Student: The target is a metal-sensitive transcriptional regulator from a Chloroflexota bacterium, possibly just one domain of it.

Target sequence: MQVNVGTMLTAEARQDLLARLRRIEGQARGIQRMIEEERDCREVLNQLASVRVATQNVSRELVRGYLQGCLNRPDCVSDDMALNDLVDFIMRA

Starting binder: SLKEAVAEAINIFFEALEETEDEAEDDEDEVEEFVKVLKKKVYKKKEEYEKEDDDGGYRVLILAKILLKLGERFAKEGDFSVTKVIQAFLNVFN

This is the structural model for those sequences.
Amino acid sequence: MQVNVGTMLTAEARQDLLARLRRIEGQARGIQRMIEEERDCREVLNQLASVRVATQNVSRELVRGYLQGCLNRPDCVSDDMALNDLVDFIMRA
Amino acid sequence: SLKEAVAEAINIFFEALEETEDEAEDDEDEVEEFVKVLKKKVYKKKEEYEKEDDDGGYRVLILAKILLKLGERFAKEGDFSVTKVIQAFLNVFN
Repeated sequence: MQVNVGTMLTAEARQDLLARLRRIEGQARGIQRMIEEERDCREVLNQLASVRVATQNVSRELVRGYLQGCLNRPDCVSDDMALNDLVDFIMRA
Repeated sequence: SLKEAVAEAINIFFEALEETEDEAEDDEDEVEEFVKVLKKKVYKKKEEYEKEDDDGGYRVLILAKILLKLGERFAKEGDFSVTKVIQAFLNVFN
């Protein structure tokens, strides 16, 4: 049995995750410009903290989408390895 | 519904906790006994699901297995508490 994140996510969940990642990409480019402009170190660190939070939110939404898809398929956790992976994902989120 | 399945899985967790409180003699035995009792209840739910062939039952079973694994992980790390297990579980559903 092949079980992966792509097969568990709805098209809507996938598009939302991609949109979030595009926003993060823009934030990262903004930080590059701040460094090039020699902006204050604290300003750069604050923006990096924002990226960290945004990345954590992507992780949580990814695990949520995977779990929701898994709960609609009786065979999703039919082996212990898949269950262990799911629990690992939950604990990291 | 998903909310009902989540509630039922949490109920199984607390039933195991209640049964353990009646039998445990110290804190270390209490956690180990709780995991045993919860595992037994999850297995019983699996048998019920297989017997009834109920679509709703598989969601409860999966959620209960997740709760069991979370409990085992926190117990193994020596960091077990009911609050931590339930918070980790609900963090993904809220």

Tutor: All structures and outcomes here are computed rather than measured, with each effect inferred by comparing predicted complexes.

Student: What does p.Ile62Val/p.Phe74Met/p.Asn94Asp do to the binder?

Tutor: It ranks lower than the start. Originally, Ile62 and Phe74 in helix 3 rest against the target's Leu71 and Val77 and its Met91, respectively, while terminal Asn94 makes a backbone hydrogen bond to target Arg64. The mutant has no reliable placement. Trimming hydrophobic side chains may contribute, but the three changes cannot be separated.

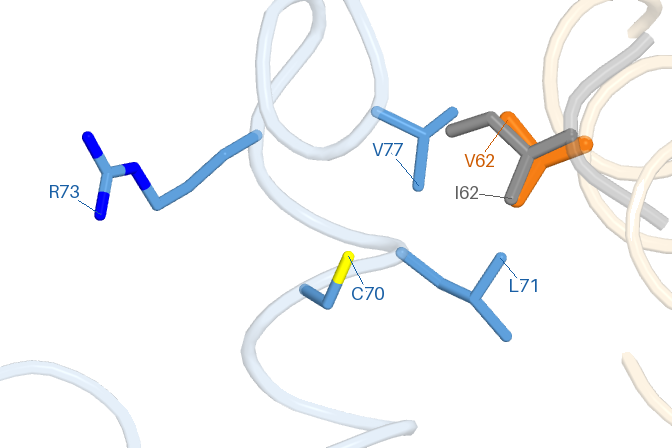
The p.Ile62Val site near target Leu71 and Val77, with the old side chain gray, the new one orange and target residues blue. Only one of the repeated predictions is pictured each time, with dashes for its possible hydrogen bonds; the text goes by what most predictions agree on, which may be fewer bonds.

Student: And p.Leu70Met/p.Arg73His, both in helix 3?

Tutor: This is predicted to bind worse, and its position on the target is uncertain. In the start, Leu70 lies against the target's Val87, Ile90 and Met91, and Arg73 forms a salt bridge with target Asp88. Histidine is shorter and mostly uncharged, so it probably replaces that bridge poorly, though the more flexible methionine could also matter.

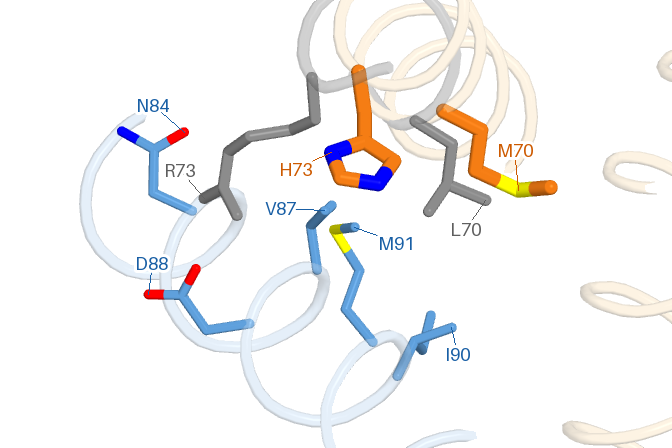
The changes p.Leu70Met/p.Arg73His overlaid on the earlier pose, near target Val87, Asp88 and Met91.

Student: What about p.Arg59Gln, earlier in that helix?

Tutor: It is expected to be a stronger binder and becomes the current lead. Arg59 hydrogen-bonds to the target's Asn72 and Leu71 backbone, whereas glutamine only grazes them. Binder Tyr58 switches its hydrogen bond from the backbone of target Leu71 to that of Pro74, and binder Leu2 meets target Gln68. Those shifts may help, but the contacts offer no clear explanation.

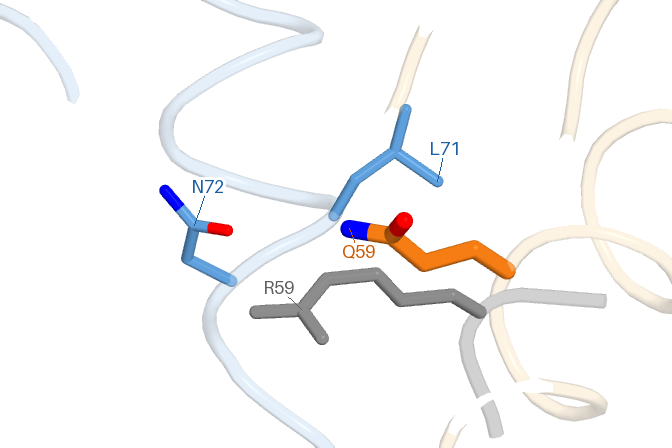
The p.Arg59Gln site beside target Leu71 and Asn72.

Student: How does p.Leu70Phe compare with that lead?

Tutor: It ranks far lower, with no dependable bound arrangement. Leucine fits against the target's Val87, Ile90 and Met91. Phenylalanine is hydrophobic too, so I infer that shape matters: a broad, rigid ring may not fit this patch.

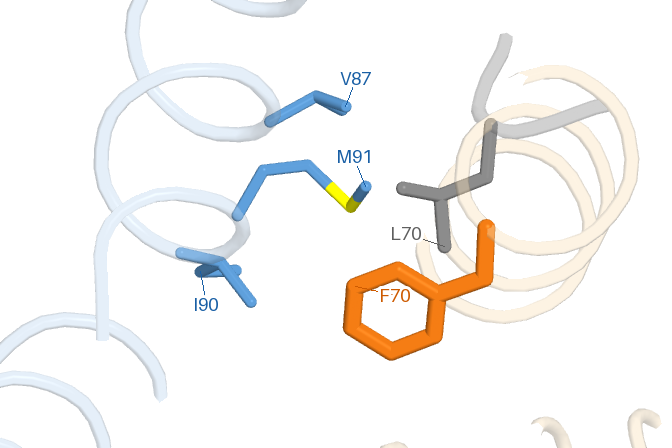
The p.Leu70Phe site facing target Val87, Ile90 and Met91.

Student: Suppose we take p.Gln59Tyr/p.Arg73Gln/p.Phe74Met.

Tutor: That is computed to be strongly unfavorable, and the binder's placement becomes unclear. In the lead, Gln59 skims the target's Leu71 and Asn72, Arg73 pairs with its Asp88, and Phe74 covers its Met91. Neutral glutamine cannot form that salt bridge, which is one plausible cost among three.

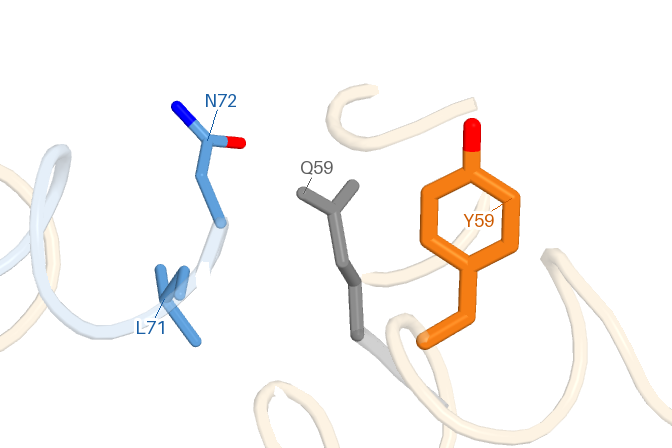
The change p.Gln59Tyr overlaid on the earlier pose, beside target Leu71 and Asn72.

Student: What happens with p.Glu77Met/p.Phe89Leu/p.Phe93Leu?

Tutor: It is predicted to bind much better and takes over as the current lead. Met77 in helix 3 and Leu89 in helix 4 replace residues without lasting contacts, and lightly brush the target's Met91 and its Leu67 and Ile90, respectively. Leu93 keeps phenylalanine's contact with target Leu67 but drops Leu71.

Elsewhere, binder Leu61 gains target Val77, binder Ile62 gains target Cys70, and binder Tyr58 bonds to the target's Leu71 backbone again, while a few other contacts go. Smaller side chains in helix 4 may let the binder settle more closely, but no single change can take the credit.

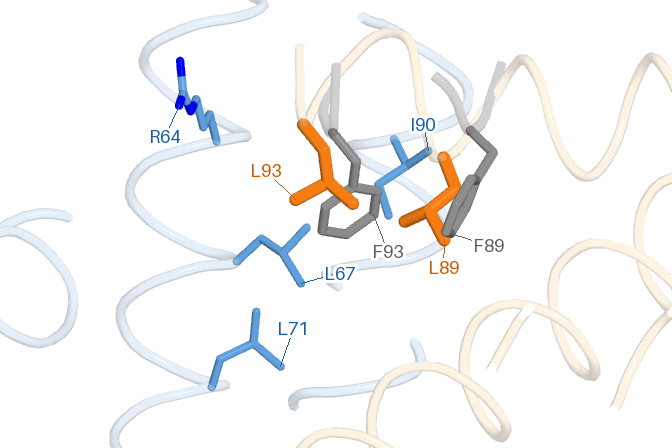
The p.Phe89Leu/p.Phe93Leu sites near target Leu67, Leu71 and Ile90.

Student: Where does p.Tyr58Arg/p.Ile66Val/p.Lys69Pro land?

Tutor: Far lower in the ranking, without a trustworthy pose. Besides its hydrogen bond, the lead's Tyr58 leans on target Pro74. Its Ile66 touches the target's Leu83, and its Lys69 lies along the target's Leu83 and Val87 while hydrogen-bonding to Asn84. Proline could disrupt helix 3, although all three changes alter contacting residues.

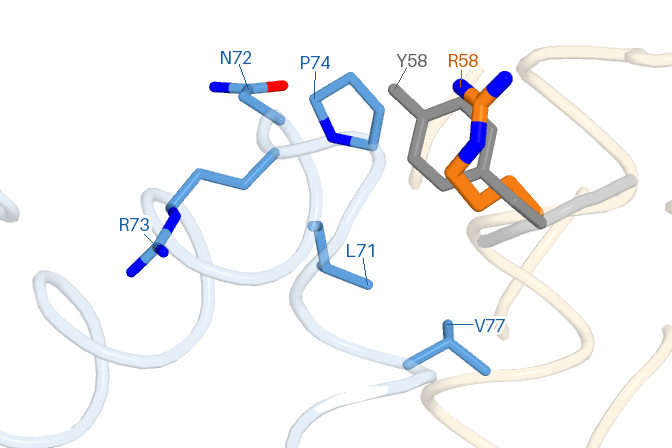
The p.Tyr58Arg site near target Leu71, Arg73 and Pro74.

Student: And p.Leu63Tyr, also in helix 3?

Tutor: Expect a much weaker binder from the prediction. Leucine touches target Leu71, and tyrosine reaches target Leu67 as well. However, binder Tyr58 and Gln59 both lose their hydrogen bonds to the target's Leu71 backbone, and binder Ile62 loses target Cys76. The larger ring seems to displace its neighbors, outweighing the added contacts.

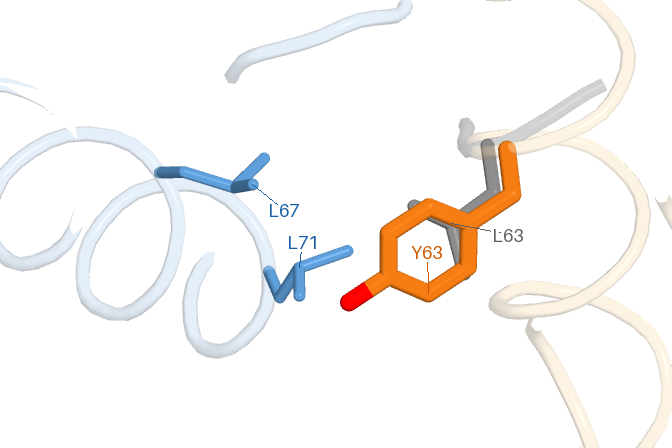
The p.Leu63Tyr site beside target Leu67 and Leu71.

Student: What of p.Lys46Met/p.Val60Thr?

Tutor: This mutant ranks higher and is now the current lead. Lys46 in helix 2 has no consistent contact, but methionine settles against target Val77, a natural partner for an uncharged, greasy chain. Binder Lys65 also gains a salt bridge with target Asp80. Position 60 makes no lasting contact either way, so Met46 looks the likelier contributor, though it is not tested alone.

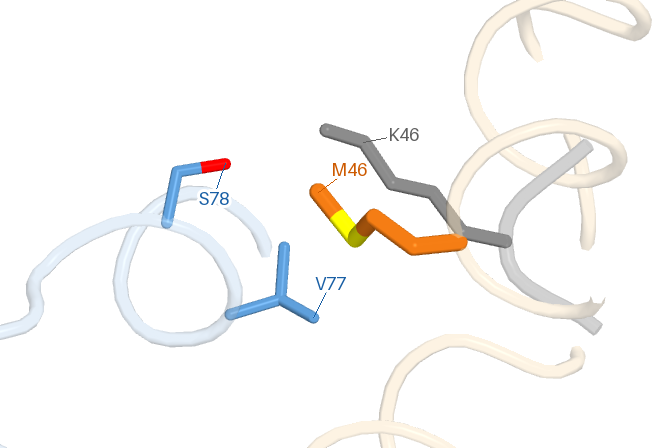
The p.Lys46Met site near target Val77 and Ser78.

Student: How does p.Ile62Phe/p.Val92Tyr fare?

Tutor: It is predicted to bind far worse. Ile62 contacts the target's Cys70, Leu71, Cys76 and Val77; phenylalanine loses Cys76 but adds Leu67, Leu83 and Leu86. Val92 in helix 4 meets the target's Val63, Arg64 and Ile90, and tyrosine adds Arg60. Binder Gln59 also stops resting on target Leu71. One or both rings may be too bulky for a close fit, despite touching more residues.

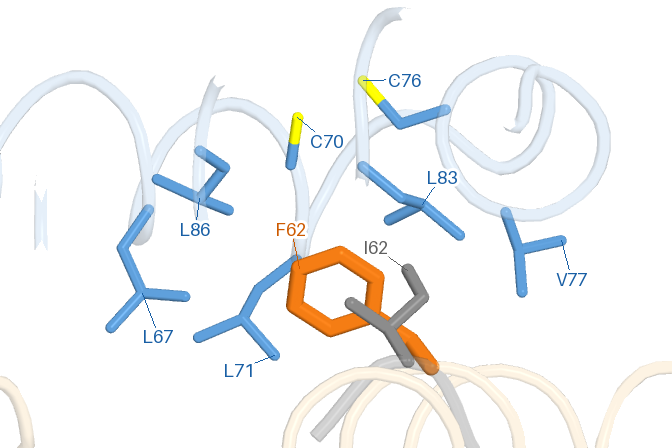
The p.Ile62Phe site among target Cys70, Leu71, Cys76, Val77 and Leu83.

Student: Consider p.Met46Phe/p.Lys65Arg/p.Ile66Asn.

Tutor: The combination is computed to be very unfavorable, leaving the docking uncertain. The lead's Met46 touches target Val77, and its Lys65 bonds to that residue's backbone and pairs with target Asp80. Both Lys65 and Ile66 lie against target Leu83. Polar asparagine seems ill suited to that hydrophobic neighbor, but the bulkier groups at 46 and 65 may share the blame.

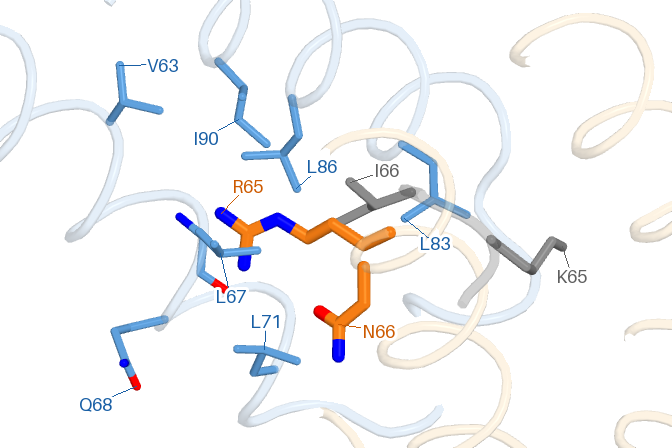
The changes p.Lys65Arg/p.Ile66Asn overlaid on the earlier pose, with target Leu67, Leu83 and Leu86.

Student: What does p.Ile62Leu do by itself?

Tutor: It is expected to be a weaker binder. Leucine keeps the target's Cys70, Leu71 and Val77 but trades Cys76 for Leu83, which binder Ile66 stops touching. Binder Tyr58 and Gln59 lose their hydrogen bonds to the target's Leu71 backbone, though Tyr58 finds others nearby. Since the two side chains are isomers, isoleucine's branching close to the backbone probably matters.

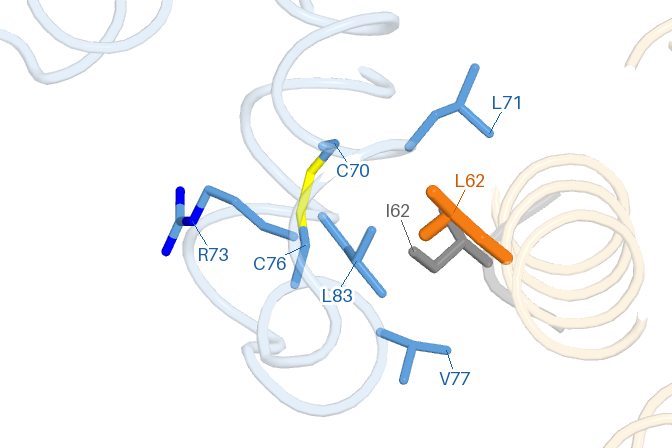
The p.Ile62Leu site near target Cys70, Leu71, Cys76 and Val77.

Student: And p.Met46Leu/p.Arg73Tyr?

Tutor: That one ranks much lower. Leu46 no longer holds target Val77. Tyr73 still touches target Met91, but gives up arginine's contact with the target's Val87 and the salt bridge with Asp88, while binder Leu70 loses target Ile90. Reach may be missing at one site and charge at the other.

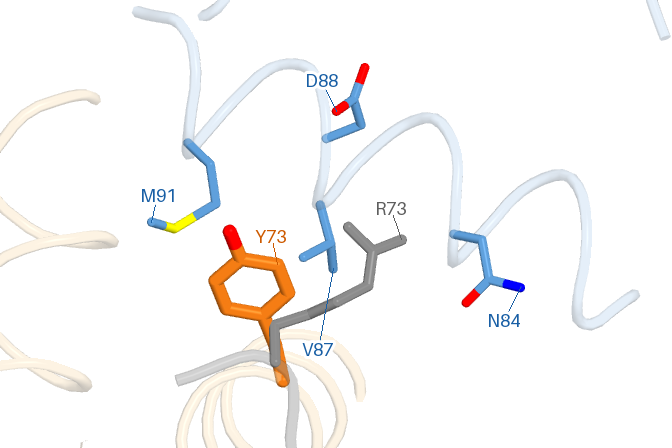
The p.Arg73Tyr site facing target Val87, Asp88 and Met91.

Student: What comes of p.Leu61Ser/p.Ile62Val/p.Lys65Tyr?

Tutor: It is predicted to bind much worse, and no convincing complex emerges. All three original residues engage target Val77, Lys65 through a backbone hydrogen bond. Serine and valine offer less hydrophobic surface, and tyrosine cannot form the salt bridge with target Asp80, so several losses could add up.

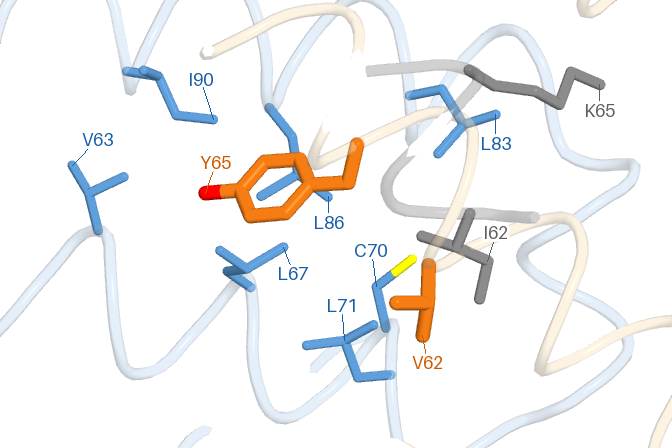
The changes p.Ile62Val/p.Lys65Tyr overlaid on the earlier pose, with target Cys70, Leu71 and Leu83.

Student: How about p.Val92Ile in helix 4?

Tutor: It ranks about level, so the current lead stays. Isoleucine keeps valine's contacts with the target's Val63, Arg64 and Ile90 and adds Arg60, while binder Tyr58 leans on target Leu71. There appears to be room for an extra carbon, without a clear benefit.

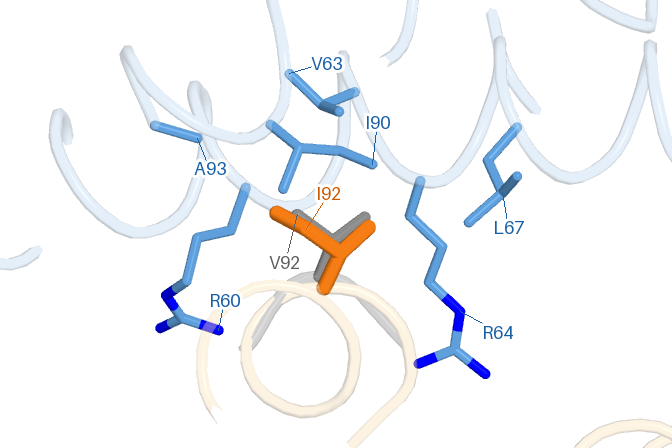
The p.Val92Ile site among target Arg60, Val63, Arg64 and Ile90.

Student: What is the effect of p.Tyr49Phe/p.Leu61Ile?

Tutor: It is computed to be unfavorable. Tyr49 in helix 2 and Leu61 both touch target Val77, and neither replacement keeps that contact. Binder Lys65 loses its bond to the same residue's backbone, and binder Ile62 loses the target's Cys70 and Cys76. Binder Ile66 gains the target's Leu86 and Ile90, apparently too little to compensate.

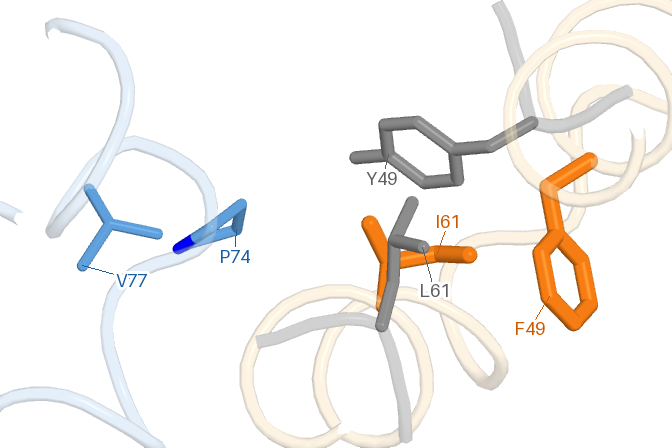
The p.Tyr49Phe/p.Leu61Ile sites near target Pro74 and Val77.

Student: And p.Leu2Ser/p.Val92Asp?

Tutor: This is expected to be a far weaker binder, with an unresolved pose. Leu2 in helix 1 only grazes the target's Gln68 and Leu71, whereas Val92 nestles against its Val63, Arg64 and Ile90. Putting a charge on that largely hydrophobic patch could be costly even beside an arginine, though serine might also disturb the binder's fold.

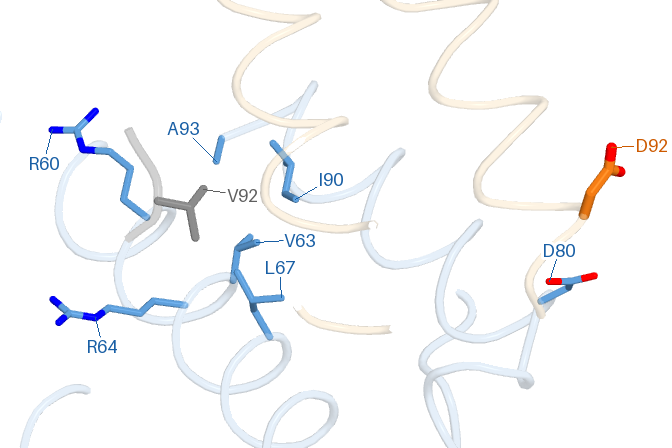
The change p.Val92Asp overlaid on the earlier pose, near target Val63, Arg64 and Ile90.

Student: What about p.Tyr49Phe alone?

Tutor: Its ranking is essentially unchanged, and the lead is kept. Without the hydroxyl, the contact with target Val77 fades, but the other contacts hold. That suggests the earlier pair's drop comes from p.Leu61Ile, alone or in combination with this change.

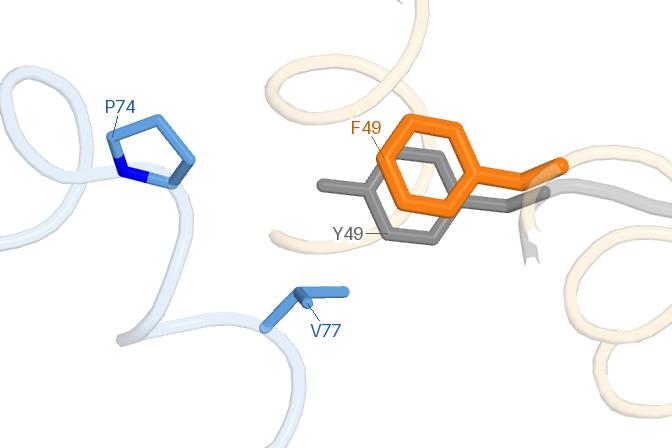
The p.Tyr49Phe site near target Pro74 and Val77.

Student: How does p.Leu63Ala/p.Ala88Ile compare?

Tutor: It ranks far lower and cannot be placed with any certainty. The lead's Leu63 sits against target Leu71, and its Ala88 in helix 4 just skims target Ile90. Alanine may leave a gap at the first site, or isoleucine may crowd the second.

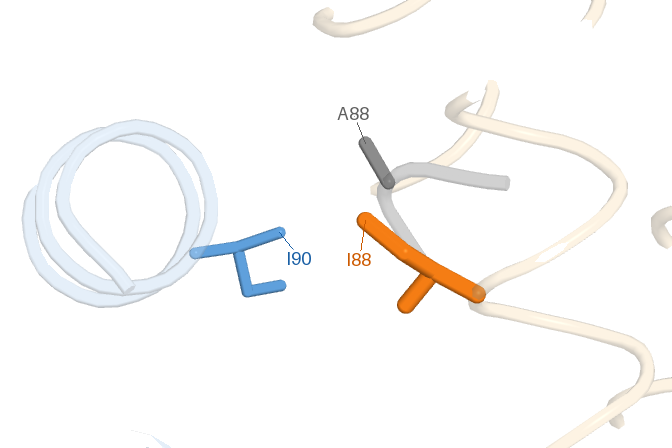
The change p.Ala88Ile overlaid on the earlier pose, beside target Ile90.

Student: Which design is best overall?

Tutor: The one carrying p.Lys46Met/p.Arg59Gln/p.Val60Thr/p.Glu77Met/p.Phe89Leu/p.Phe93Leu. It ranks far higher than the start, and its interface is predicted with confidence.

Its sequence: SLKEAVAEAINIFFEALEETEDEAEDDEDEVEEFVKVLKKKVYKKMEEYEKEDDDGGYQTLILAKILLKLGERFAKMGDFSVTKVIQALLNVLN

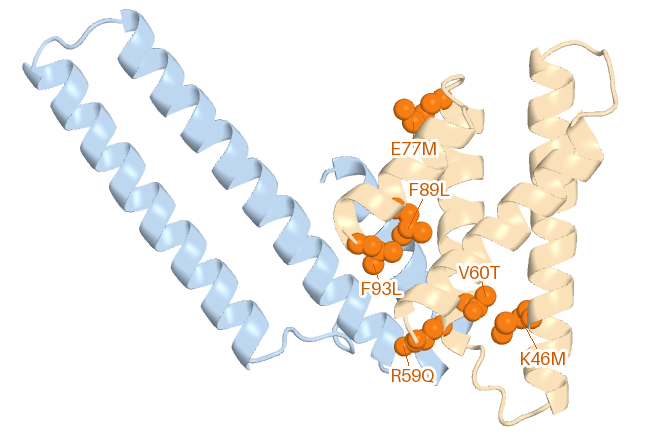
The whole final complex, with the target pale blue, the binder pale orange and side chains that differ from the start as orange spheres.

Student: So what does this target want from a binder?

Tutor: The predictions favor a helix 3 lined with medium-sized aliphatic side chains: Ile62 against the target's Cys70, Leu71, Cys76 and Val77, Leu63 against its Leu71, and Leu70 against its Val87, Ile90 and Met91. Single changes support those three choices, along with glutamine over arginine at binder position 59.

Evidence from combined changes also favors long, positive side chains, with binder Lys65, Lys69 and Arg73 meeting target Asp80, Asn84 and Asp88. It supports keeping binder Tyr58 bonded to the target's Leu71 backbone, binder Met46 and Leu61 on target Val77, and binder Ile66 on target Leu83. In helix 4, leucines at 89 and 93 and valine or isoleucine at 92 appear suitable.

The predictions argue against aromatic rings at binder positions 63 and 70 and leucine at 62. Less certainly, they discourage proline in helix 3, polar groups at 66 or 92, and losing the charge at 73. Throughout, they favor a close fit that preserves neighboring contacts over extra bulk.